# Substitutions in a minibinder against a putative pterin-4-alpha-carbinolamine dehydratase

The surface covered by this 75-residue minibinder comprises a largely nonpolar helix face, a neighbouring strand and nearby loops. It belongs to a putative pterin-4-alpha-carbinolamine dehydratase from Gammaproteobacteria.

Target sequence: MTLKQEHCEACRADAPAASQAEIGAWRDEIPDWKLIEEEGVQKLERQFSFPDFVAAMAFTGKVAALAEAEGHHPALLTEWGKVTVTWWSHKLRGLHRNDFICAARTDALAND

Starting binder: DILEELFDFFKYYSPDEKEFFITLKYFLKLEDKGKVKVYFFDKNDKEISALEFLYYVFLNGKDSDDVKLLIEFLN

This is the structural model for those sequences.
């Protein structure tokens, strides 16, 4: 079962950290996402391109609906012709499998 | 409320413009409920008002990359 077919699970603040091997394997399914670090917090980030602001906003709404459905939430930066989506787990101040699931499902929304 | 009036006015434009305003209004309702923070910026990352943002997007520079929208979910 691939990441894009999975649903987010509840994430406890004491959830075990993902191993580097796990992160590496999960990143292989979402190769267009950058692993970044901001103020000591690891995050997944990808920029999506669109013809104009209206199309970018429509995609922003779709990602927000995914976030509400999964109970896991990103940061969304919407500009003319692009949306930057950033996933991380606030409770862990870092990455959980849910972030990779949501990144993969975000990619699927972009291909629709 | 001038933002409410603008939302009502613009919802009668094209289908794409109507969808845009519905989506923005949804996020502002989430902000009222304390679930998100909504920020508007110009191209230089200076914070601007929602009215100024709408003006740039639809009235004065809709083909321009002059503005940004940030949605931050609060947990």
């Amino acid at each position: 079962m691939t990441l894009k077919q999975e649903h987010c699970e509840a994430c406890r603040a004491d959830a075990p950290a993902a191993s580097q091997a796990e992160i590496g394997a999960w990143r292989d399914e979402i190769p267009d996402w950058k692993l970044i670090e901001e103020e000591g917090v690891q995050k997944l980030e990808r920029q999506f391109s669109f013809p104009d602001f209206v199309a970018a906003m429509a995609f922003t709404g779709k990602v927000a609906a995914l976030a509400e459905a999964e109970g896991h939430h990103p940061a969304l930066l919407t500009e003319w012709g692009k949306v930057t989506v950033t996933w991380w787990s606030h409770k862990l101040r870092g990455l959980h499998r849910n972030d990779f699931i949501c990144a993969a499902r975000t990619d699927a929304l972009a291909n629709d | 409320d001038i933002l409410e009036e603008l939302f009502d006015f613009f919802k009668y434009y094209s289908p794409d413009e109507k969808e845009f305003f519905i989506t923005l209004k949804y996020f502002l309702k989430l902000e009222d409920k304390g679930k998100v923070k909504v920020y508007f910026f110009d191209k230089n990352d200076k914070e601007i008002s929602a009215l100024e943002f709408l003006y740039y997007v639809f009235l004065n520079g809709k083909d321009s990359d002059d503005v940004k929208l940030l949605i931050e979910f609060l947990n």

All structures and binding outcomes here are predictions from modelled interfaces, not measurements. Each candidate is made from, and compared with, the best design so far, called the reference. Residues belong to the binder unless assigned to the target.

## Thr23 to Ile, Leu69 to Met, Phe73 to Trp

With these substitutions, the binder is predicted to bind far less tightly. In the reference, helical Thr23 and strand residue Leu69 both contact target Met57, while Phe73 lies against target Ala64, His73 and Pro74. The candidate has no reliable pose, so the cause cannot be located.

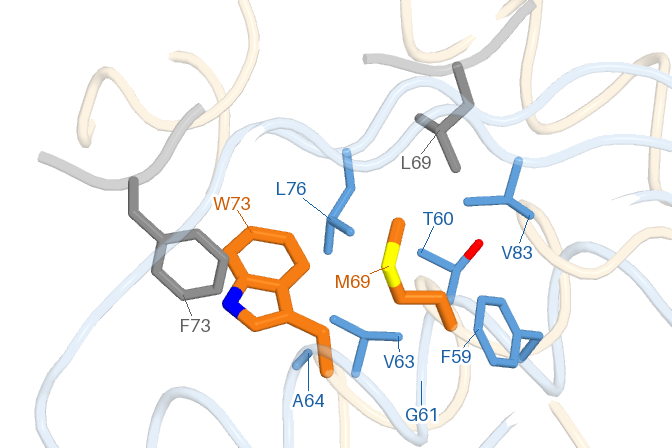
Phe73 to Trp and Leu69 to Met, overlaid on the earlier pose near target Thr60, Ala64 and Leu76, with old side chains gray, new ones orange and target residues blue. Here and below, any dashes link polar atoms that lie close in one sampled model; the text goes by what most predictions agree on, which may be fewer bonds.

## Asp63 to Glu, Lys68 to Val, Phe73 to Ile

The predicted effect on binding is strongly unfavorable, and placement is again uncertain. Valine cannot reproduce the salt bridge from Lys68 to target Glu79, and isoleucine lacks the flat ring of Phe73. Either loss could matter; Asp63 only grazes target Trp80.

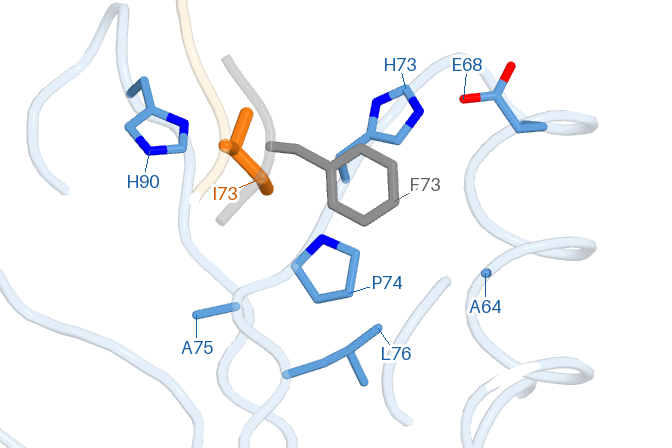
Phe73 to Ile, with target Ala64, His73, Pro74 and Leu76.

## Phe27 to Thr, Lys68 to Arg, Phe73 to Ser

The modelled complex is likely far looser, with no dependable pose. Arginine preserves the charge at 68, so suspicion falls on the two lost rings, including Phe27, which covers target Met57, Thr60, Gly61 and Ala64.

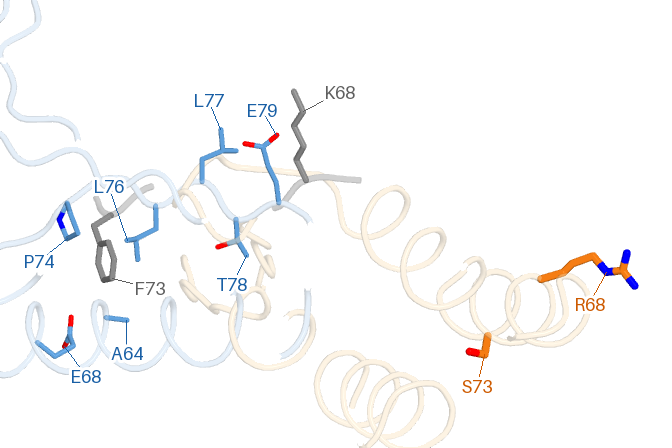
Phe73 to Ser and Lys68 to Arg, overlaid on the earlier pose near target Ala64, Pro74 and Glu79.

## Glu17 to Asn, Glu72 to Arg, Phe73 to Trp, Leu74 to Tyr

Predicted affinity increases greatly, and this candidate becomes the reference. Trp73 keeps the phenylalanine's contacts, reaches target Leu76 and hydrogen-bonds to target Glu68, while its backbone bonds to target His90. A larger ring bearing a hydrogen-bond donor plausibly suits this partly polar site, although its contribution is not isolated.

Asn17 and Tyr74 make only glancing contacts, and Arg72 sits near the like charge of target Lys43. Elsewhere, Lys62 gains contacts with target Asp52, Phe53 and Val54.

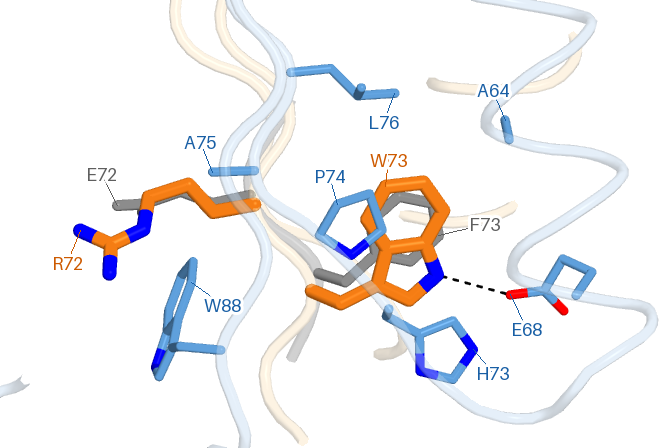
Phe73 to Trp and Glu72 to Arg, with target Ala64, Glu68, His73, Pro74 and Leu76.

## Tyr26 to Glu, Phe27 to Tyr, Ser64 to Lys, Leu69 to Arg

In the model, this binder appears to bind far less tightly and has no trustworthy pose. Leu69 and Phe27 contact target Met57, and Ser64 contacts target Phe53. Bringing charges and a hydroxyl to these nonpolar partners may be costly, as may placing Glu26 near target Glu68.

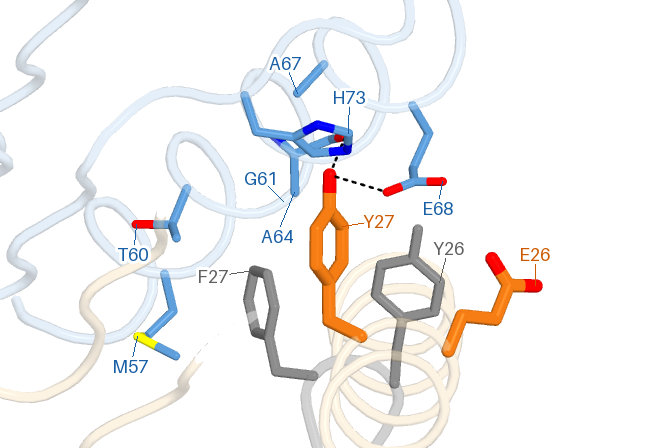
Phe27 to Tyr and Tyr26 to Glu, with target Met57, Thr60, Ala64 and Glu68.

## Thr23 to Ile, Leu51 to Ala, Leu70 to Glu

The computed effect on binding is essentially neutral, and the reference stands. Ile23 retains target Met57 and adds target Gly61, while position 51 stays outside the interface. Glu70 rests on target Leu77 as leucine does, suggesting that this position tolerates charge, unless opposing effects cancel.

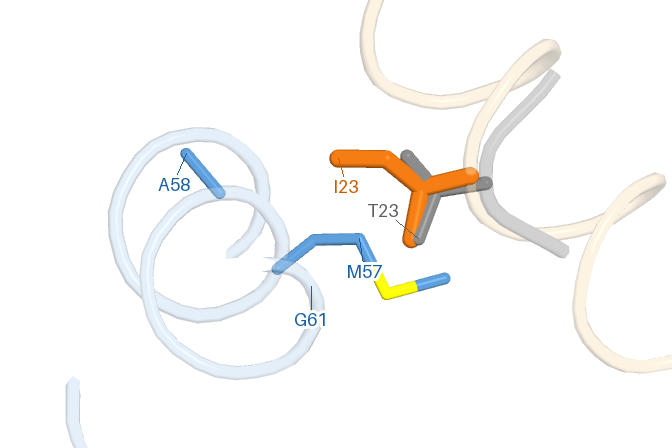
Thr23 to Ile, with target Met57, Ala58 and Gly61.

## Glu4 to Asp, Ile22 to Asp, Thr23 to Ile

The modelled complex is likely tighter, and all three substitutions are carried forward. Neither aspartate steadily touches the target. Ile23 meets target Met57 as threonine does, with a more hydrophobic side chain. Since the preceding candidate also carries Ile23 without a net gain, the contacts leave the improvement unexplained.

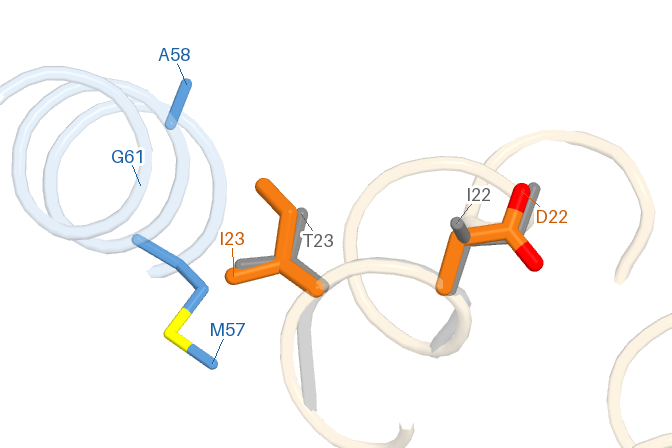
Thr23 to Ile and Ile22 to Asp, with target Met57, Ala58 and Gly61.

## Ser64 to Glu, Leu70 to Glu, Ile71 to Val, Asn75 to Asp

Predicted affinity decreases. Glu64 leaves target Phe53 to hydrogen-bond with target Trp80, and Lys62 loses its backbone bond to target Phe53. Glu70 and Val71 preserve the strand contacts, and Asp75 bonds to target His73 and His90. The disturbed loop around Lys62 is a plausible cause.

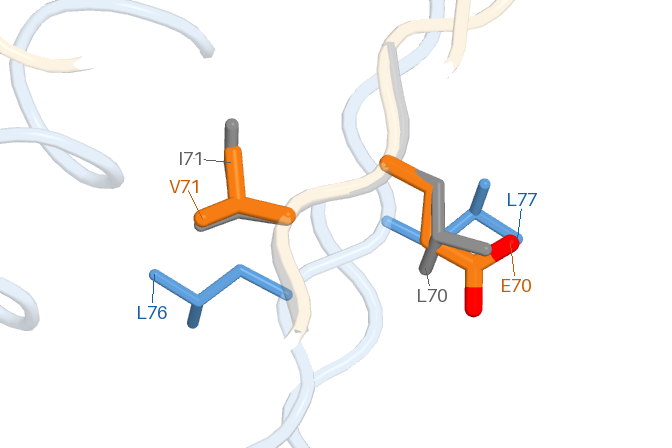
Ile71 to Val and Leu70 to Glu, with target Leu76 and Leu77.

## Glu19 to Ala, Lys62 to Asp, Leu70 to Ala

With these substitutions, the binder is expected to bind less tightly. Lys62 contacts target Asp52 and Val54 and bonds through its backbone to target Phe53 and Trp80. Asp62 keeps none of these, perhaps because target Asp52 repels it. Ala70 only brushes target Leu77, Ala19 loses a marginal contact, and the Lys68 salt bridge disappears.

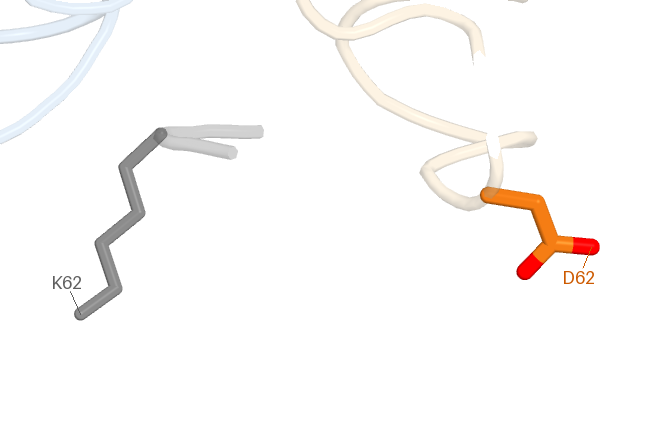
Lys62 to Asp, with the old binder overlaid on the new pose and no target residue close enough to draw.

## Phe20 to Gly, Leu69 to Ile, Leu70 to Tyr

The predicted effect is strongly unfavorable. Glycine removes the ring that covers target Phe53 and Met57, and may also destabilize the binder's helix. Ile69 keeps its backbone bond to target Thr78 but no longer reaches target Met57, nor does Leu24. Broader contact by Tyr70 along the target strand apparently cannot compensate.

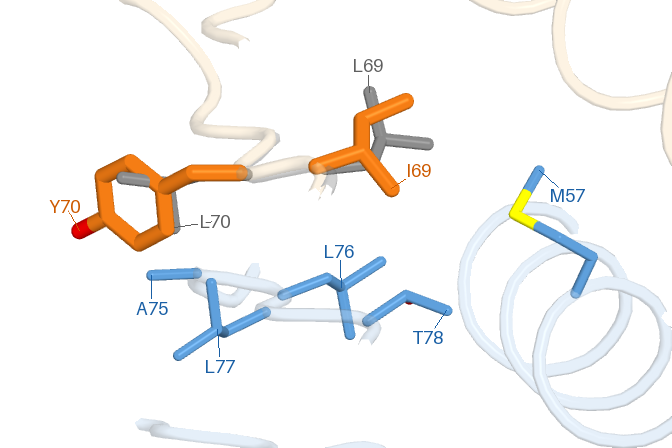
Leu69 to Ile and Leu70 to Tyr, with target Met57 and Ala75 to Thr78.

## Leu24 to Tyr, Ser64 to Val, Leu70 to Tyr, Ile71 to Met

The modelled complex is likely looser. Tyr24 only skims target Met57, where leucine packs closely. Val64 stays on target Phe53, but Lys62 loses its bond to target Trp80. Tyr70 and Met71 add strand contacts, which again bring no net benefit.

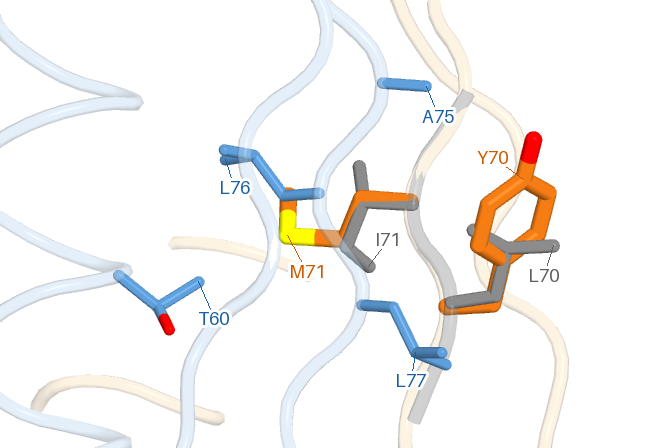
Ile71 to Met and Leu70 to Tyr, with target Thr60, Ala75, Leu76 and Leu77.

## Lys35 to Asn, Asp63 to Tyr, Ser64 to Gln

Computed affinity falls. Asn35 gives up a salt bridge to target Glu68, and Tyr63 makes no lasting contact. Like glutamate earlier, Gln64 moves from target Phe53 to target Trp80, and Lys62 loses the same backbone bond, suggesting that a small residue at 64 suits the loop better.

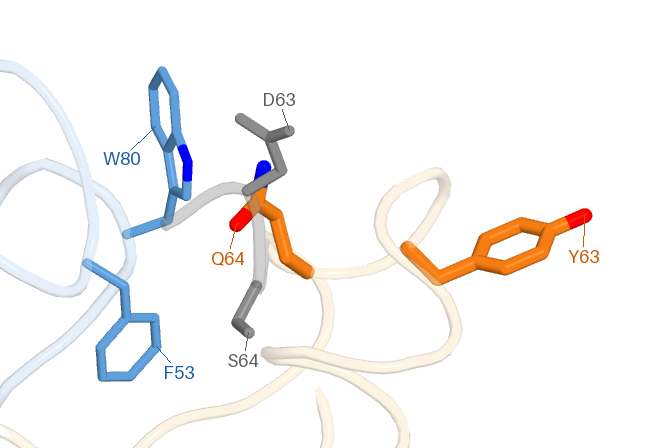
Ser64 to Gln and Asp63 to Tyr, with target Phe53 and Trp80.

## Ile23 to Met, Lys62 to Arg, Val67 to Tyr

This binder is predicted to bind far less tightly. Arg62 forms a salt bridge with target Asp52 but lacks the backbone bond to target Phe53, and the Lys68 salt bridge is lost. Met23 adds target Gly61, while Tyr67 remains peripheral. These modest shifts do not fully explain so large a decline.

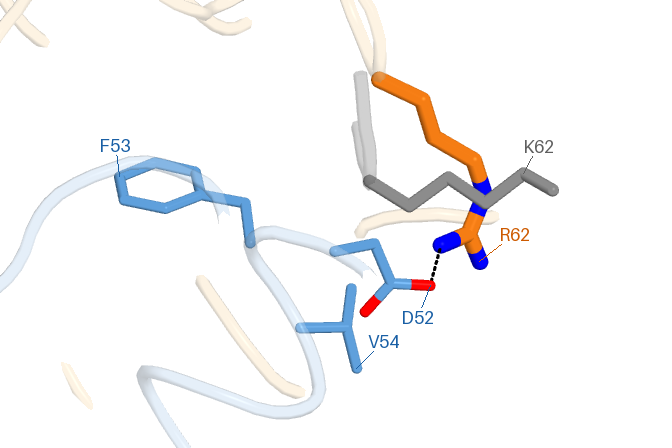
Lys62 to Arg, with target Asp52, Phe53 and Val54.

## Asp16 to Glu, Val38 to Leu, Asp45 to Gly

The predicted effect is favorable, and this candidate becomes the reference. None of these positions steadily contacts the target before or after, so any influence is presumably indirect. Phe20 gains target Val54 and Ile71 packs against target Leu76, while Phe27 loses target Met57 and Trp73 its bond to target His90.

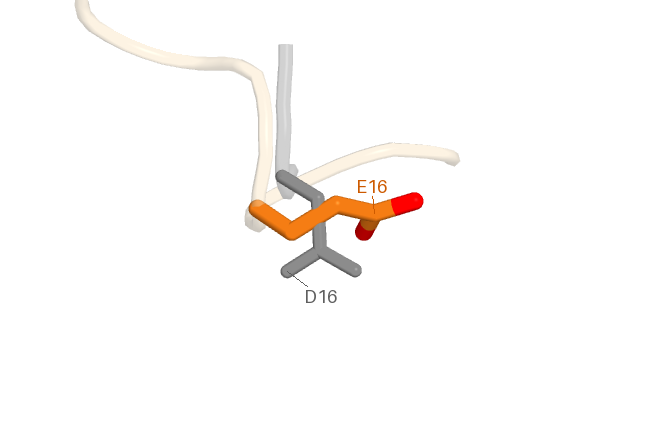
Asp16 to Glu, with no target residue close enough to draw.

## Phe20 to Gly, Leu24 to Ile, Phe27 to His

The modelled complex is likely far looser. The binder's helix appears to slide: Ile24 moves from target Met57 to target Ala64, and His27 from target Thr60 and Ala64 to a hydrogen bond with target Glu68. Gly20 makes only faint contacts, and the Lys35 salt bridge breaks. The two phenylalanines plausibly hold this helix in register.

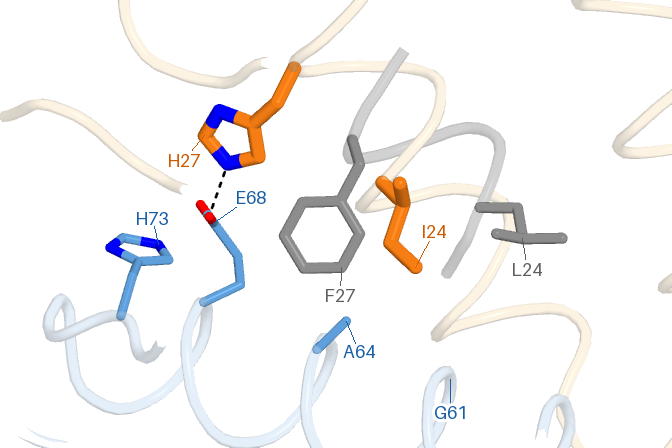
Phe27 to His and Leu24 to Ile, with the old binder overlaid on the new pose near target Gly61, Ala64 and Glu68.

## Leu24 to Met, Ser64 to Tyr, Ile71 to Thr

Predicted affinity decreases sharply. Met24 and Tyr64 retain their predecessors' partners, but Lys62 again loses its backbone bond to target Phe53. Thr71 keeps its backbone bond to target Leu76 without the side-chain packing. Both the loop and the strand may contribute.

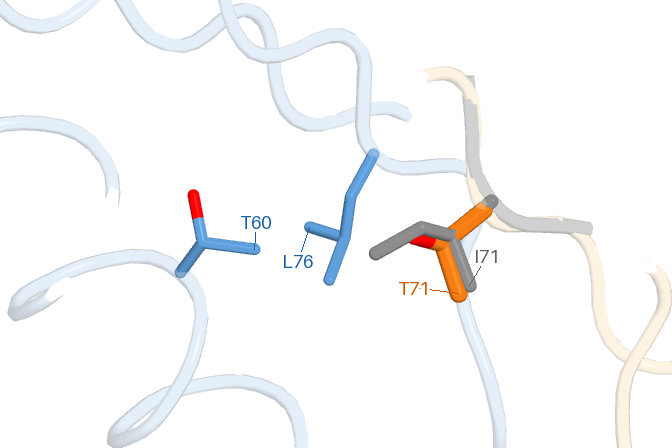
Ile71 to Thr, with target Thr60 and Leu76.

## What the target asks of a binder

The best design combines Glu4 to Asp, Asp16 to Glu, Glu17 to Asn, Ile22 to Asp, Thr23 to Ile, Val38 to Leu, Asp45 to Gly, Glu72 to Arg, Phe73 to Trp and Leu74 to Tyr. Its interface is confidently modelled, and it is predicted to bind far better than the starting binder.

Final binder: DILDELFDFFKYYSPENKEFFDILKYFLKLEDKGKVKLYFFDKNGKEISALEFLYYVFLNGKDSDDVKLLIRWYN

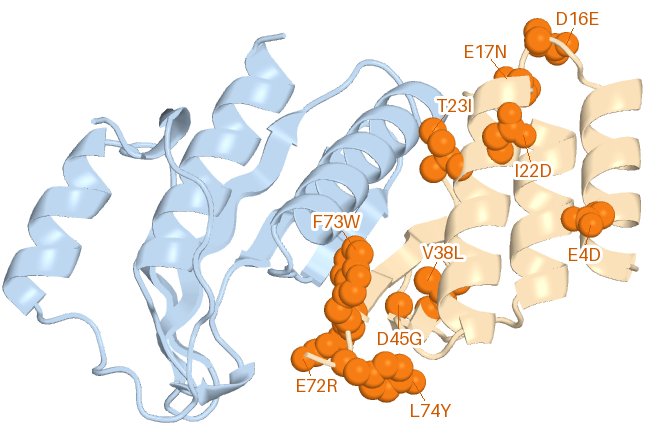
The final complex, with the target pale blue, the binder pale orange and side chains that differ from the start as orange spheres.

Because substitutions come in groups, preferences at single positions remain inferences. The predictions favor hydrophobic cover of the target helix: Phe20, Ile23, Leu24 and Leu69 around target Met57, and Phe27 over target Thr60 and Ala64. Binder Phe53 and Val57, never varied, pack against target Phe53.

Along the target strand, they favor backbone bonds from Leu69 and Ile71 to target Thr78 and Leu76, followed by a large aromatic, Trp73, that can hydrogen-bond to target Glu68. At the margins, they favor Lys35 and Lys68 opposite target Glu68 and Glu79, and a loop with Lys62 and a small Ser64 beside target Phe53.

They disfavor removing the rings at 20, 27 or 73, replacing Leu69 or Lys62, and enlarging residue 64. Position 70 appears to accept glutamate, but added bulk there, or new polar contacts that displace existing packing, accompanies no predicted gain.